The target is phosphoglycerate mutase from Streptococcus: MSRKLYIMRHGETLFNQQKRVQGWSDSPLTEVGIQQAEDAGRFFKERHIFFDKAYSSTQERATDTLKLVTDAPYEQLKGLKEMNFGIFEAREENLLPKFRPGANSFEDLLVPYGGEDINQVGQRVYQTIQEVLDKTKDDSMLMVSHGAALWGLILHLKITLPADFRFSNCAVCQFGISRQDLSLEALINPLTREEILL

The starting design is an 81-residue minibinder: GLEEILEEIEEDYEKVVEEAGGELEALDELAYDLFVEFYEKYKDTEYKKDVLEAFFEYRIEFVEEYMKDDEDYEIYSQMTS

Computed backbone of the complex, before any changes:
Amino acid sequence: MSRKLYIMRHGETLFNQQKRVQGWSDSPLTEVGIQQAEDAGRFFKERHIFFDKAYSSTQERATDTLKLVTDAPYEQLKGLKEMNFGIFEAREENLLPKFRPGANSFEDLLVPYGGEDINQVGQRVYQTIQEVLDKTKDDSMLMVSHGAALWGLILHLKITLPADFRFSNCAVCQFGISRQDLSLEALINPLTREEILL
Amino acid sequence: GLEEILEEIEEDYEKVVEEAGGELEALDELAYDLFVEFYEKYKDTEYKKDVLEAFFEYRIEFVEEYMKDDEDYEIYSQMTS
């Protein structure tokens, strides 16, 4: 298949350094986060990966990352926003409820606190991708989104990842596209150049 | 009224602490279940925010008191932004 979609998590932010919850709340990229995004851009150029169009979450940390990664034309999409963490927004991460036994996500734990269910997040990210694919025939696209948003998409697609895999800052999911179907082909850390082929 | 609701929360939270018997995972689960119970009862009332704030304060106290050595928590940090 010749069509590709690359979806990446934004670079490091102040709230990442402070271990603070950052769903719909936002903070600026750090100097490290800026360097991470620039390094990711160099990675794509070195691999001769160029984007016909790019997209970001409407959250500024994602758009700022996108602009450092590529010069491609871009637009912002609300459907790529991070999971909302409700009352926990901007608070210390250790206040969050623990996952239920055996779970690999927050599931619906945050809903009574005013946050989102991760399955609903995955559904809206997936739907947003489908709407983009309905509007364009572009062969190479970048999306910049967020950690739980990416995880929600993975859960929605029913993909099983390696048990110890973690979405680091600027981590990339490479998808092949056949008609409208997404196939996860690789998990890429553009900073370390490590790749997991699926 | 609000004072009565807050007293019920305090009383029921104390029972949850006793039921957990010093087991942190049990307390965490029972406290969450208690919160959901009050949330469902009051979510469509004028007391919704007060209930949320009361349980959030208990969550802060729980974390400050008991979770100084929680090494497993950092597993979640890449899913919070």
């Amino acid at each position: 298949m010749s069509r590709k979609l690359y979806i990446m998590r934004h670079g490091e932010t102040l709230f990442n350094q402070q271990k603070r919850v950052q769903g719909w709340s936002d903070s600026p990229l750090t100097e490290v986060g800026i360097q991470q995004a620039e390094d990711a851009g160099r990675f794509f150029k070195e691999r001769h990966i160029f984007f016909d169009k790019a997209y970001s979450s409407t959250q500024e940390r994602a758009t700022d990352t996108l602009k450092l990664v590529t010069d491609a034309p871009y637009e912002q999409l609300k459907g790529l926003k991070e999971m909302n963490f409700g009352i926990f927004e901007a608070r210390e991460e250790n206040l969050l409820p623990k996952f239920r036994p055996g779970a690999n996500s927050f599931e619906d734990l945050l809903v009574p606190y005013g946050g989102e269910d991760i399955n609903q997040v995955g559904q809206r990210v997936y739907q947003t991708i489908q709407e983009v694919l309905d509007k364009t025939k572009d062969d190479s696209m970048l999306m910049v989104s967020h950690g739980a948003a990416l995880w929600g998409l993975i859960l929605h697609l029913k993909i099983t990842l390696p048990a110890d895999f973690r979405f680091s800052n600027c981590a990339v999911c490479q998808f092949g596209i056949s008609r409208q179907d997404l196939s996860l082909e690789a998990l890429i850390n553009p900073l370390t150049r490590e790749e997991i082929l699926l | 009224g609000l004072e009565e609701i807050l007293e019920e929360i305090e009383e029921d939270y104390e029972k949850v602490v006793e039921e957990a018997g010093g087991e942190l995972e049990a307390l965490d689960e029972l406290a969450y279940d208690l919160f959901v119970e009050f949330y469902e009862k009051y979510k469509d009332t004028e007391y919704k925010k007060d209930v949320l704030e009361a349980f959030f304060e208990y969550r802060i106290e729980f974390v400050e008191e008991y979770m100084k050595d929680d090494e497993d928590y950092e597993i979640y940090s890449q899913m919070t932004s």

Binder helices 2 and 3 lie against a largely nonpolar surface that includes target I87, F88, L95, L109, P112 and Y113. Helix 4 meets target K98, F99, F106 and W151, and the binder's C-terminal tail reaches the polar target residues R9, N16 and Q22. All structures and effects described here are computed rather than measured, with each effect resting on how a predicted interface scores.

Step 1 makes the substitution E25D in helix 2 of the starting design, which is the initial baseline. The glutamate has no steady contact with the target. The change is predicted to be neutral and is not kept. The shorter aspartate forms a salt bridge with target K98, but the pairing may gain little over leaving both charges in water.

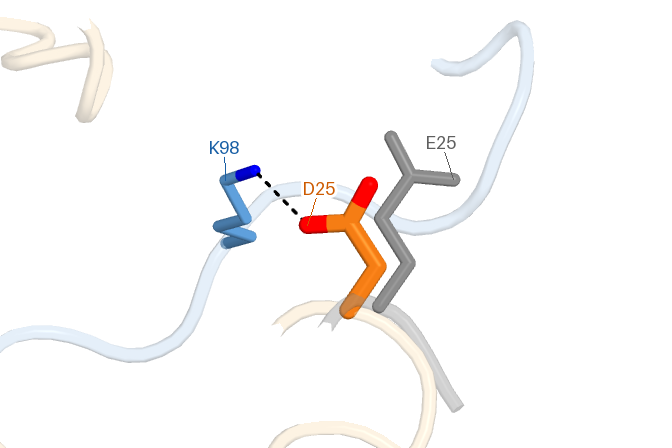
E25D beside target K98, with the old side chain in gray, the new one in orange and the target in blue. Each close-up shows one of several predicted models, with close polar atoms joined by dashes; the text goes by what most predictions agree on, which may be fewer bonds.

Step 2 combines M79F, in helix 4, with T80V, in the tail. Binder M79 lies against target F99, S105 and W151. Binder T80 touches target F85, E93, L96 and F106, hydrogen-bonds to E93, and shares a backbone hydrogen bond with Q22. The pair scores level with the baseline, which stands. The phenylalanine trades target S105 for F167, while the valine keeps everything but the hydrogen bond to E93. Binder S77 now bonds to that glutamate, perhaps compensating, and binder M67 meets target K98.

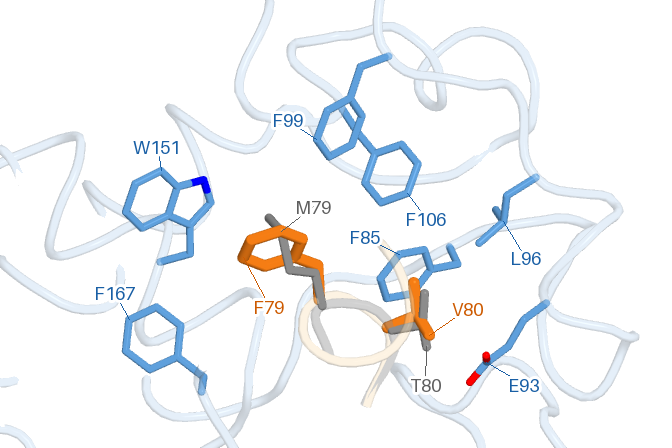
M79F and T80V among target F85, E93, L96, F99, F106, W151 and F167.

Step 3, T80S, removes the methyl group from the same threonine, which sits among target F85, E93, L96 and F106. This is predicted to be deleterious, so threonine stays. Serine preserves the hydrogen bonds to target Q22 and E93 but no longer reaches L96 or F106. Next door, binder S81 loses its backbone bonds to target R9 and E82 and its packing against Q22, while gaining a bond to H10. The methyl group probably fills nonpolar space and helps position the tail.

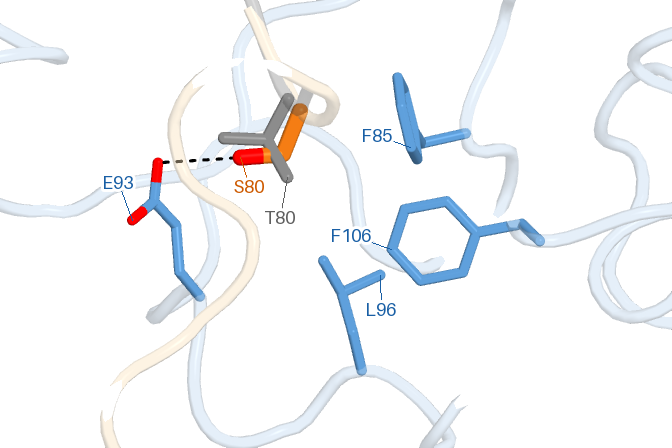
T80S with target F85, E93, L96 and F106.

In step 4, M79Q puts a polar amide in place of the methionine that touches target F99, S105 and W151. The predicted effect is neutral, and the baseline is unchanged. Glutamine stays against target W151 and hydrogen-bonds to the backbone of N104, which may offset the packing it gives up.

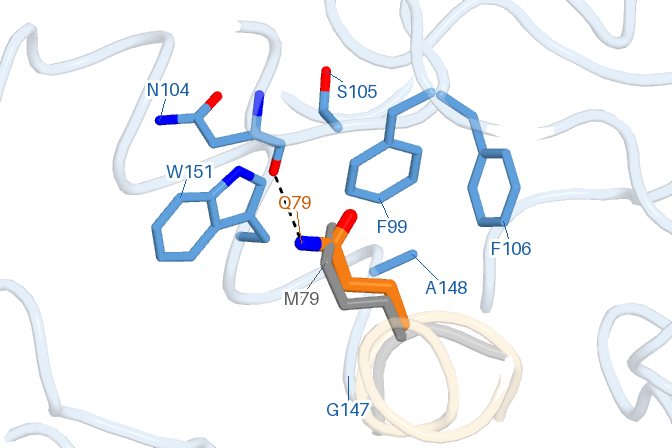
M79Q with target F99, N104, S105 and W151.

Step 5 reverses a charge in helix 3 with R59E. The arginine rests on target L95 and hydrogen-bonds to the backbone of L95 and L96. The variant scores far below the baseline and is dropped. Its placement on the target is too uncertain for contacts to be read. A plausible cause is that arginine donates hydrogen bonds to backbone carbonyls, whereas glutamate cannot and would bring a negative charge toward those oxygens.

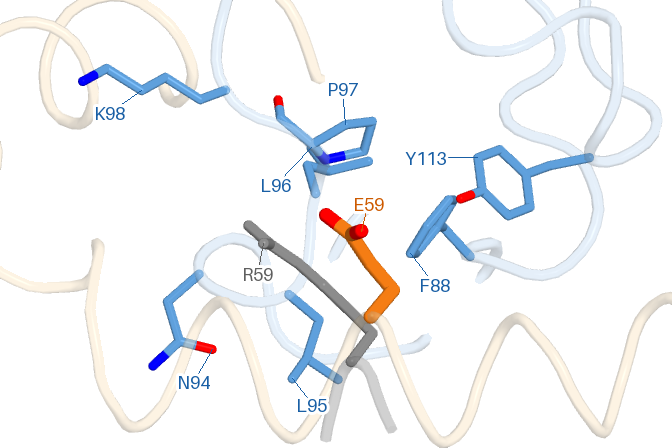
R59E with target F88, L95, L96 and P97.

Step 6 pairs Y39I, in helix 2, with R59Y. Binder Y39 leans on target P112, and binder R59 holds the target backbone at L95 and L96. Together they are predicted to be strongly deleterious, and neither is kept. Again, no reliable binding geometry emerges. Loss of the arginine's hydrogen bonds would fit step 5, but removing the aromatic ring from target P112 may contribute too.

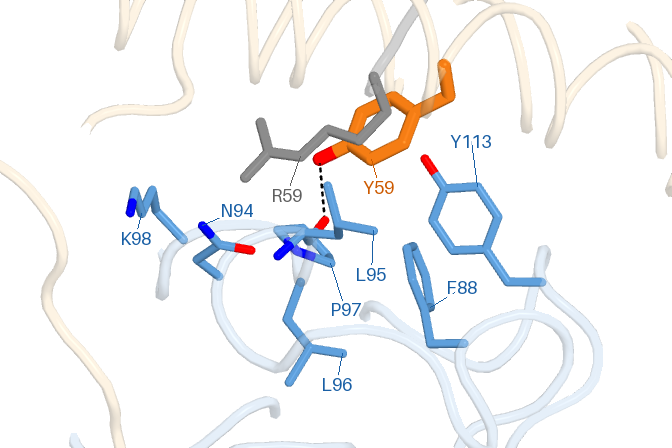
R59Y with target F88, L95, L96 and Y113.

Step 7 shortens a helix 3 side chain with L52V. The leucine contacts target I87 and Y113. The substitution is predicted to be beneficial, and this design becomes the baseline. Valine touches only target Y113, while elsewhere binder M67 meets target K98 and the backbone of binder S81 bonds to target H10. The smaller residue may let the binder settle differently, though the local contacts do not explain the gain.

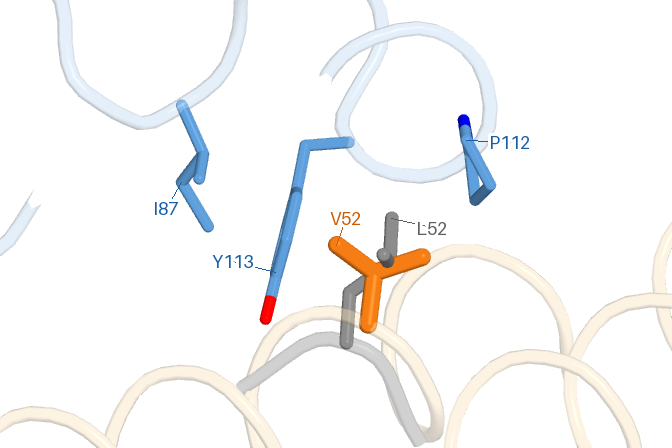
L52V with target I87, P112 and Y113.

Step 8 introduces L24F in helix 2, where the leucine makes no consistent target contact. The result scores above the baseline, so F24 is carried forward along with V52. The ring lies against target K98, as binder D28 now does, and binder M67 shifts from target K98 to N94. The larger, flat side chain probably reaches the hydrocarbon part of the lysine, which offers a packing surface despite its charged tip.

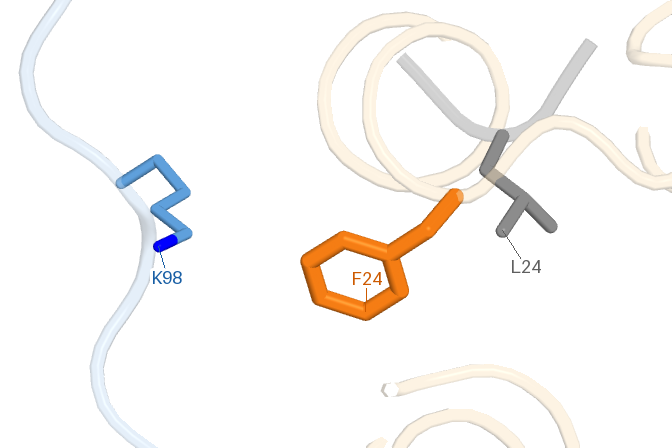
L24F beside target K98.

Step 9 changes helix 4 with Y76R and M79L. Binder Y76 contacts target K98, F99 and F106 and hydrogen-bonds to the F99 backbone, while binder M79 here touches target F99 and W151. The combination is predicted to be neutral and is set aside. Arginine retains the packing against target F99 and F106, but loses the hydrogen bond and brings a positive charge near K98. Leucine meets target S105, A148 and W151. Both substitutions may be tolerated, or their effects may cancel.

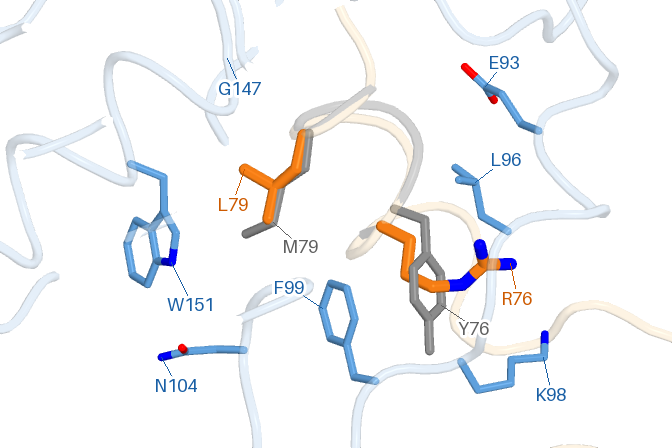
Y76R and M79L with target K98, F99 and W151.

Step 10 applies E25D together with F62M, in helix 3. Neither original residue is in steady contact with the target. The pair scores above the baseline, and both substitutions are adopted. Binder D25 packs against target K98 and forms a salt bridge with it, whereas binder M62 makes no lasting target contact. E25D alone is neutral in step 1, before V52 and F24 are present. The neighboring phenylalanine might make the salt bridge more useful, or methionine might adjust the binder's own packing, so neither substitution can take sole credit.

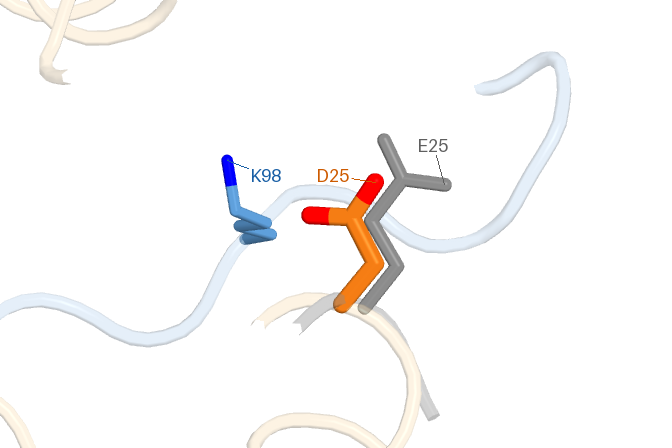
E25D next to target K98.

Step 11 places a larger branched residue in the tail with T80I. In this baseline the threonine touches target F85, E93 and F106, with hydrogen bonds to E93 and the Q22 backbone. The design scores about the same, and threonine is retained. Isoleucine keeps the backbone bond and adds target L96 to the packing, but loses the hydrogen bond to E93, which binder Y73 now touches. Taken with valine and serine, this suggests that a branched shape matters more here than a hydroxyl.

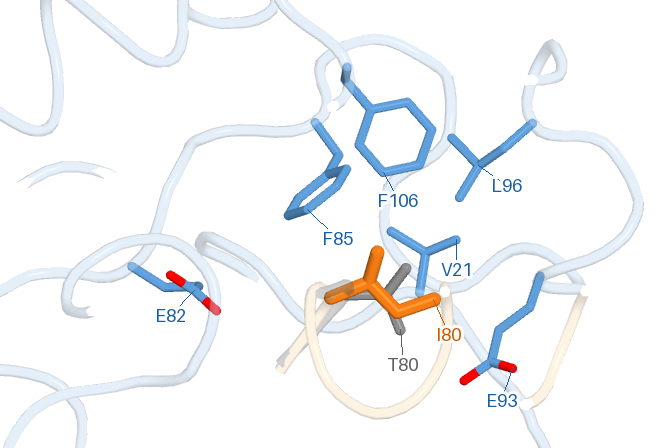
T80I among target F85, E93, L96 and F106.

Step 12 is R59N. The arginine now lies along target F88, L95 and P97 while bonding to the backbone of L95 and L96. The substitution is predicted to be deleterious and is not taken up. Asparagine keeps only the hydrogen bond to target L95. Its amide is still a donor, but seems too short to reproduce the rest of the arginine's contacts.

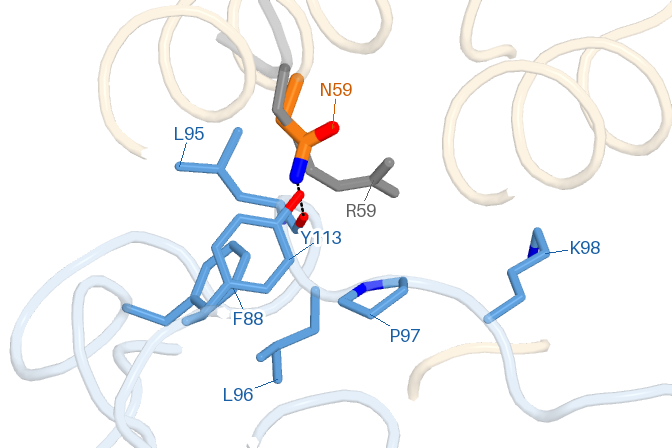
R59N with target F88, L95, L96 and P97.

Step 13 combines E53K and R59V in helix 3. Binder E53 only grazes target I87, while binder R59 spans target F88, L95 and P97 and bonds to the nearby backbone. This variant scores below the baseline and is discarded. The lysine finds no steady partner, the valine touches only target L95, and binder M67 loses target N94. The missing arginine is the likelier cause, given the other variants at that position, although the charge reversal at 53 is not tested alone.

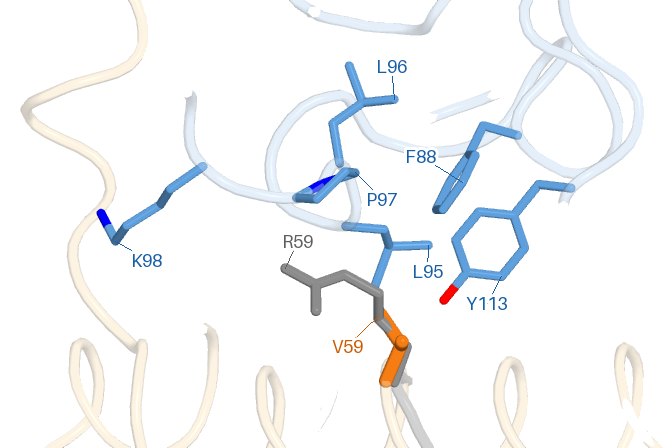
R59V with target F88, L95, L96 and P97.

Step 14 makes M67T in the loop between helices 3 and 4, where the methionine rests against target N94. The predicted effect is deleterious, so methionine remains. Threonine makes no stable target contact, and binder R59 loses its packing against target F88 and L95. The long, flexible methionine may help seat the adjoining helix as well as supplying its own contact.

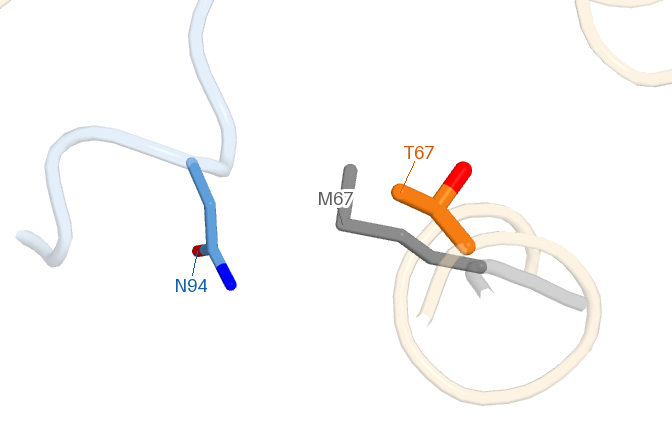
M67T beside target N94.

In step 15, E74Y replaces a helix 4 glutamate that has no regular partner on the target. It scores on a par with the baseline and is not kept. The tyrosine just brushes target K19, and binder R59 no longer packs against target L95. Position 74 probably lies too near the edge of the interface for the ring to bury much surface.

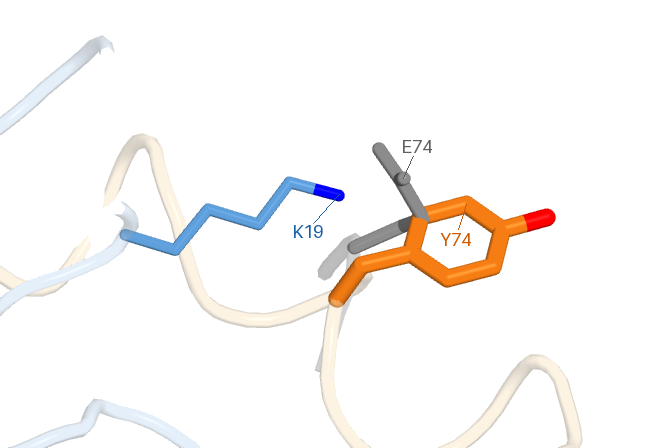
E74Y beside target K19.

Step 16 tests M79L alone, in a baseline where the methionine touches only target W151. The change is predicted to be neutral, leaving methionine in place. Leucine contacts target F99 as well as W151, and binder Y73 takes over from binder Y76 in packing against target K98. Every residue tried at 79 reaches the tryptophan, which may explain the position's tolerance.

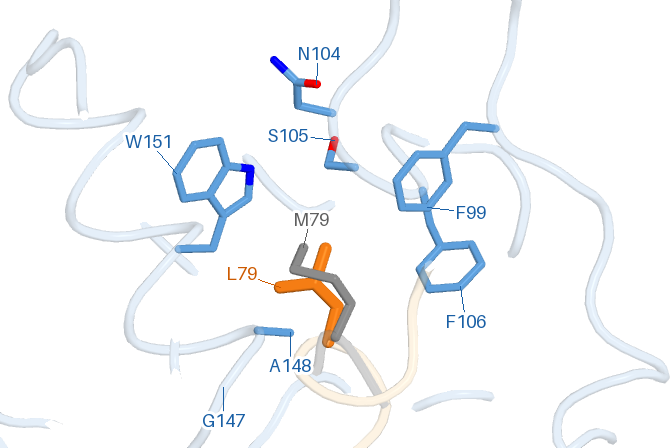
M79L with target F99, S105, A148 and W151.

Step 17 removes a hydroxyl from helix 2 with Y32F. The tyrosine sits against target L109 and Y113 and hydrogen-bonds to the L109 backbone. The variant scores below the baseline, and tyrosine is kept. Phenylalanine preserves the ring contacts but cannot make the hydrogen bond, and binder R59 loses touch with target F88. The hydroxyl therefore appears to provide an anchor that packing alone does not.

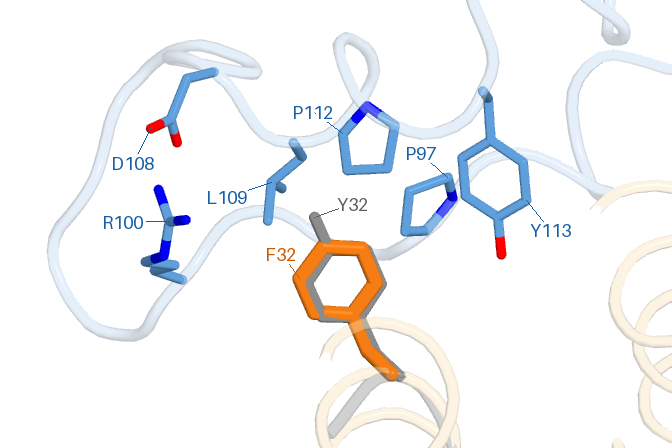
Y32F with target L109, P112 and Y113.

The best design overall comes from step 10, carries L24F, E25D, L52V and F62M, and scores far above the starting design: GLEEILEEIEEDYEKVVEEAGGEFDALDELAYDLFVEFYEKYKDTEYKKDVVEAFFEYRIEMVEEYMKDDEDYEIYSQMTS

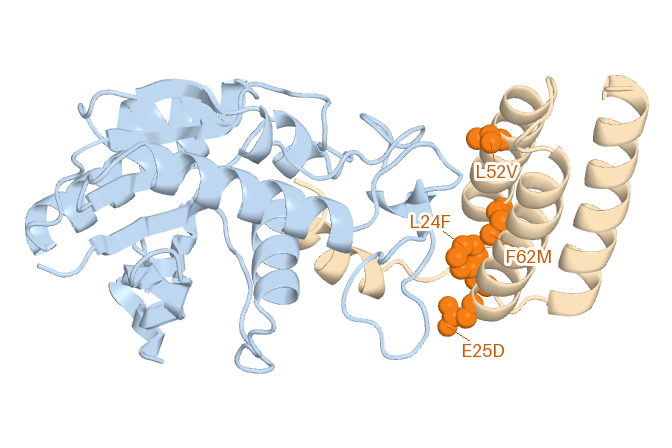
The final complex, with the target in pale blue, the binder in pale orange and the side chains that differ from the start as orange spheres.

The predictions favor a binder that hydrogen-bonds to the target's exposed backbone and packs around those bonds. That means arginine at binder position 59, reaching target L95 and L96, and tyrosine at 32, reaching target L109. They also favor a long side chain such as methionine at 67 against target N94, valine over leucine at 52 beside target Y113, and an aromatic ring at 24 against target K98. Aspartate at 25 pairs with the same lysine, but its predicted benefit appears only together with F62M. Binder F35, Y39, F56, I60 and V63 supply further packing, and binder S81 bonds to target R9 and N16, though none of these is varied alone.

Binder position 80 is best served by a branched side chain, whether threonine, valine or isoleucine, against target F85 and F106. Position 79 accepts varied residues that reach target W151, and tyrosine at 74 makes no clear difference. For predicted binding, the changes to avoid are replacing binder R59, particularly with an acidic residue, removing the hydroxyl of Y32, shortening M67 to threonine and trimming T80 to serine.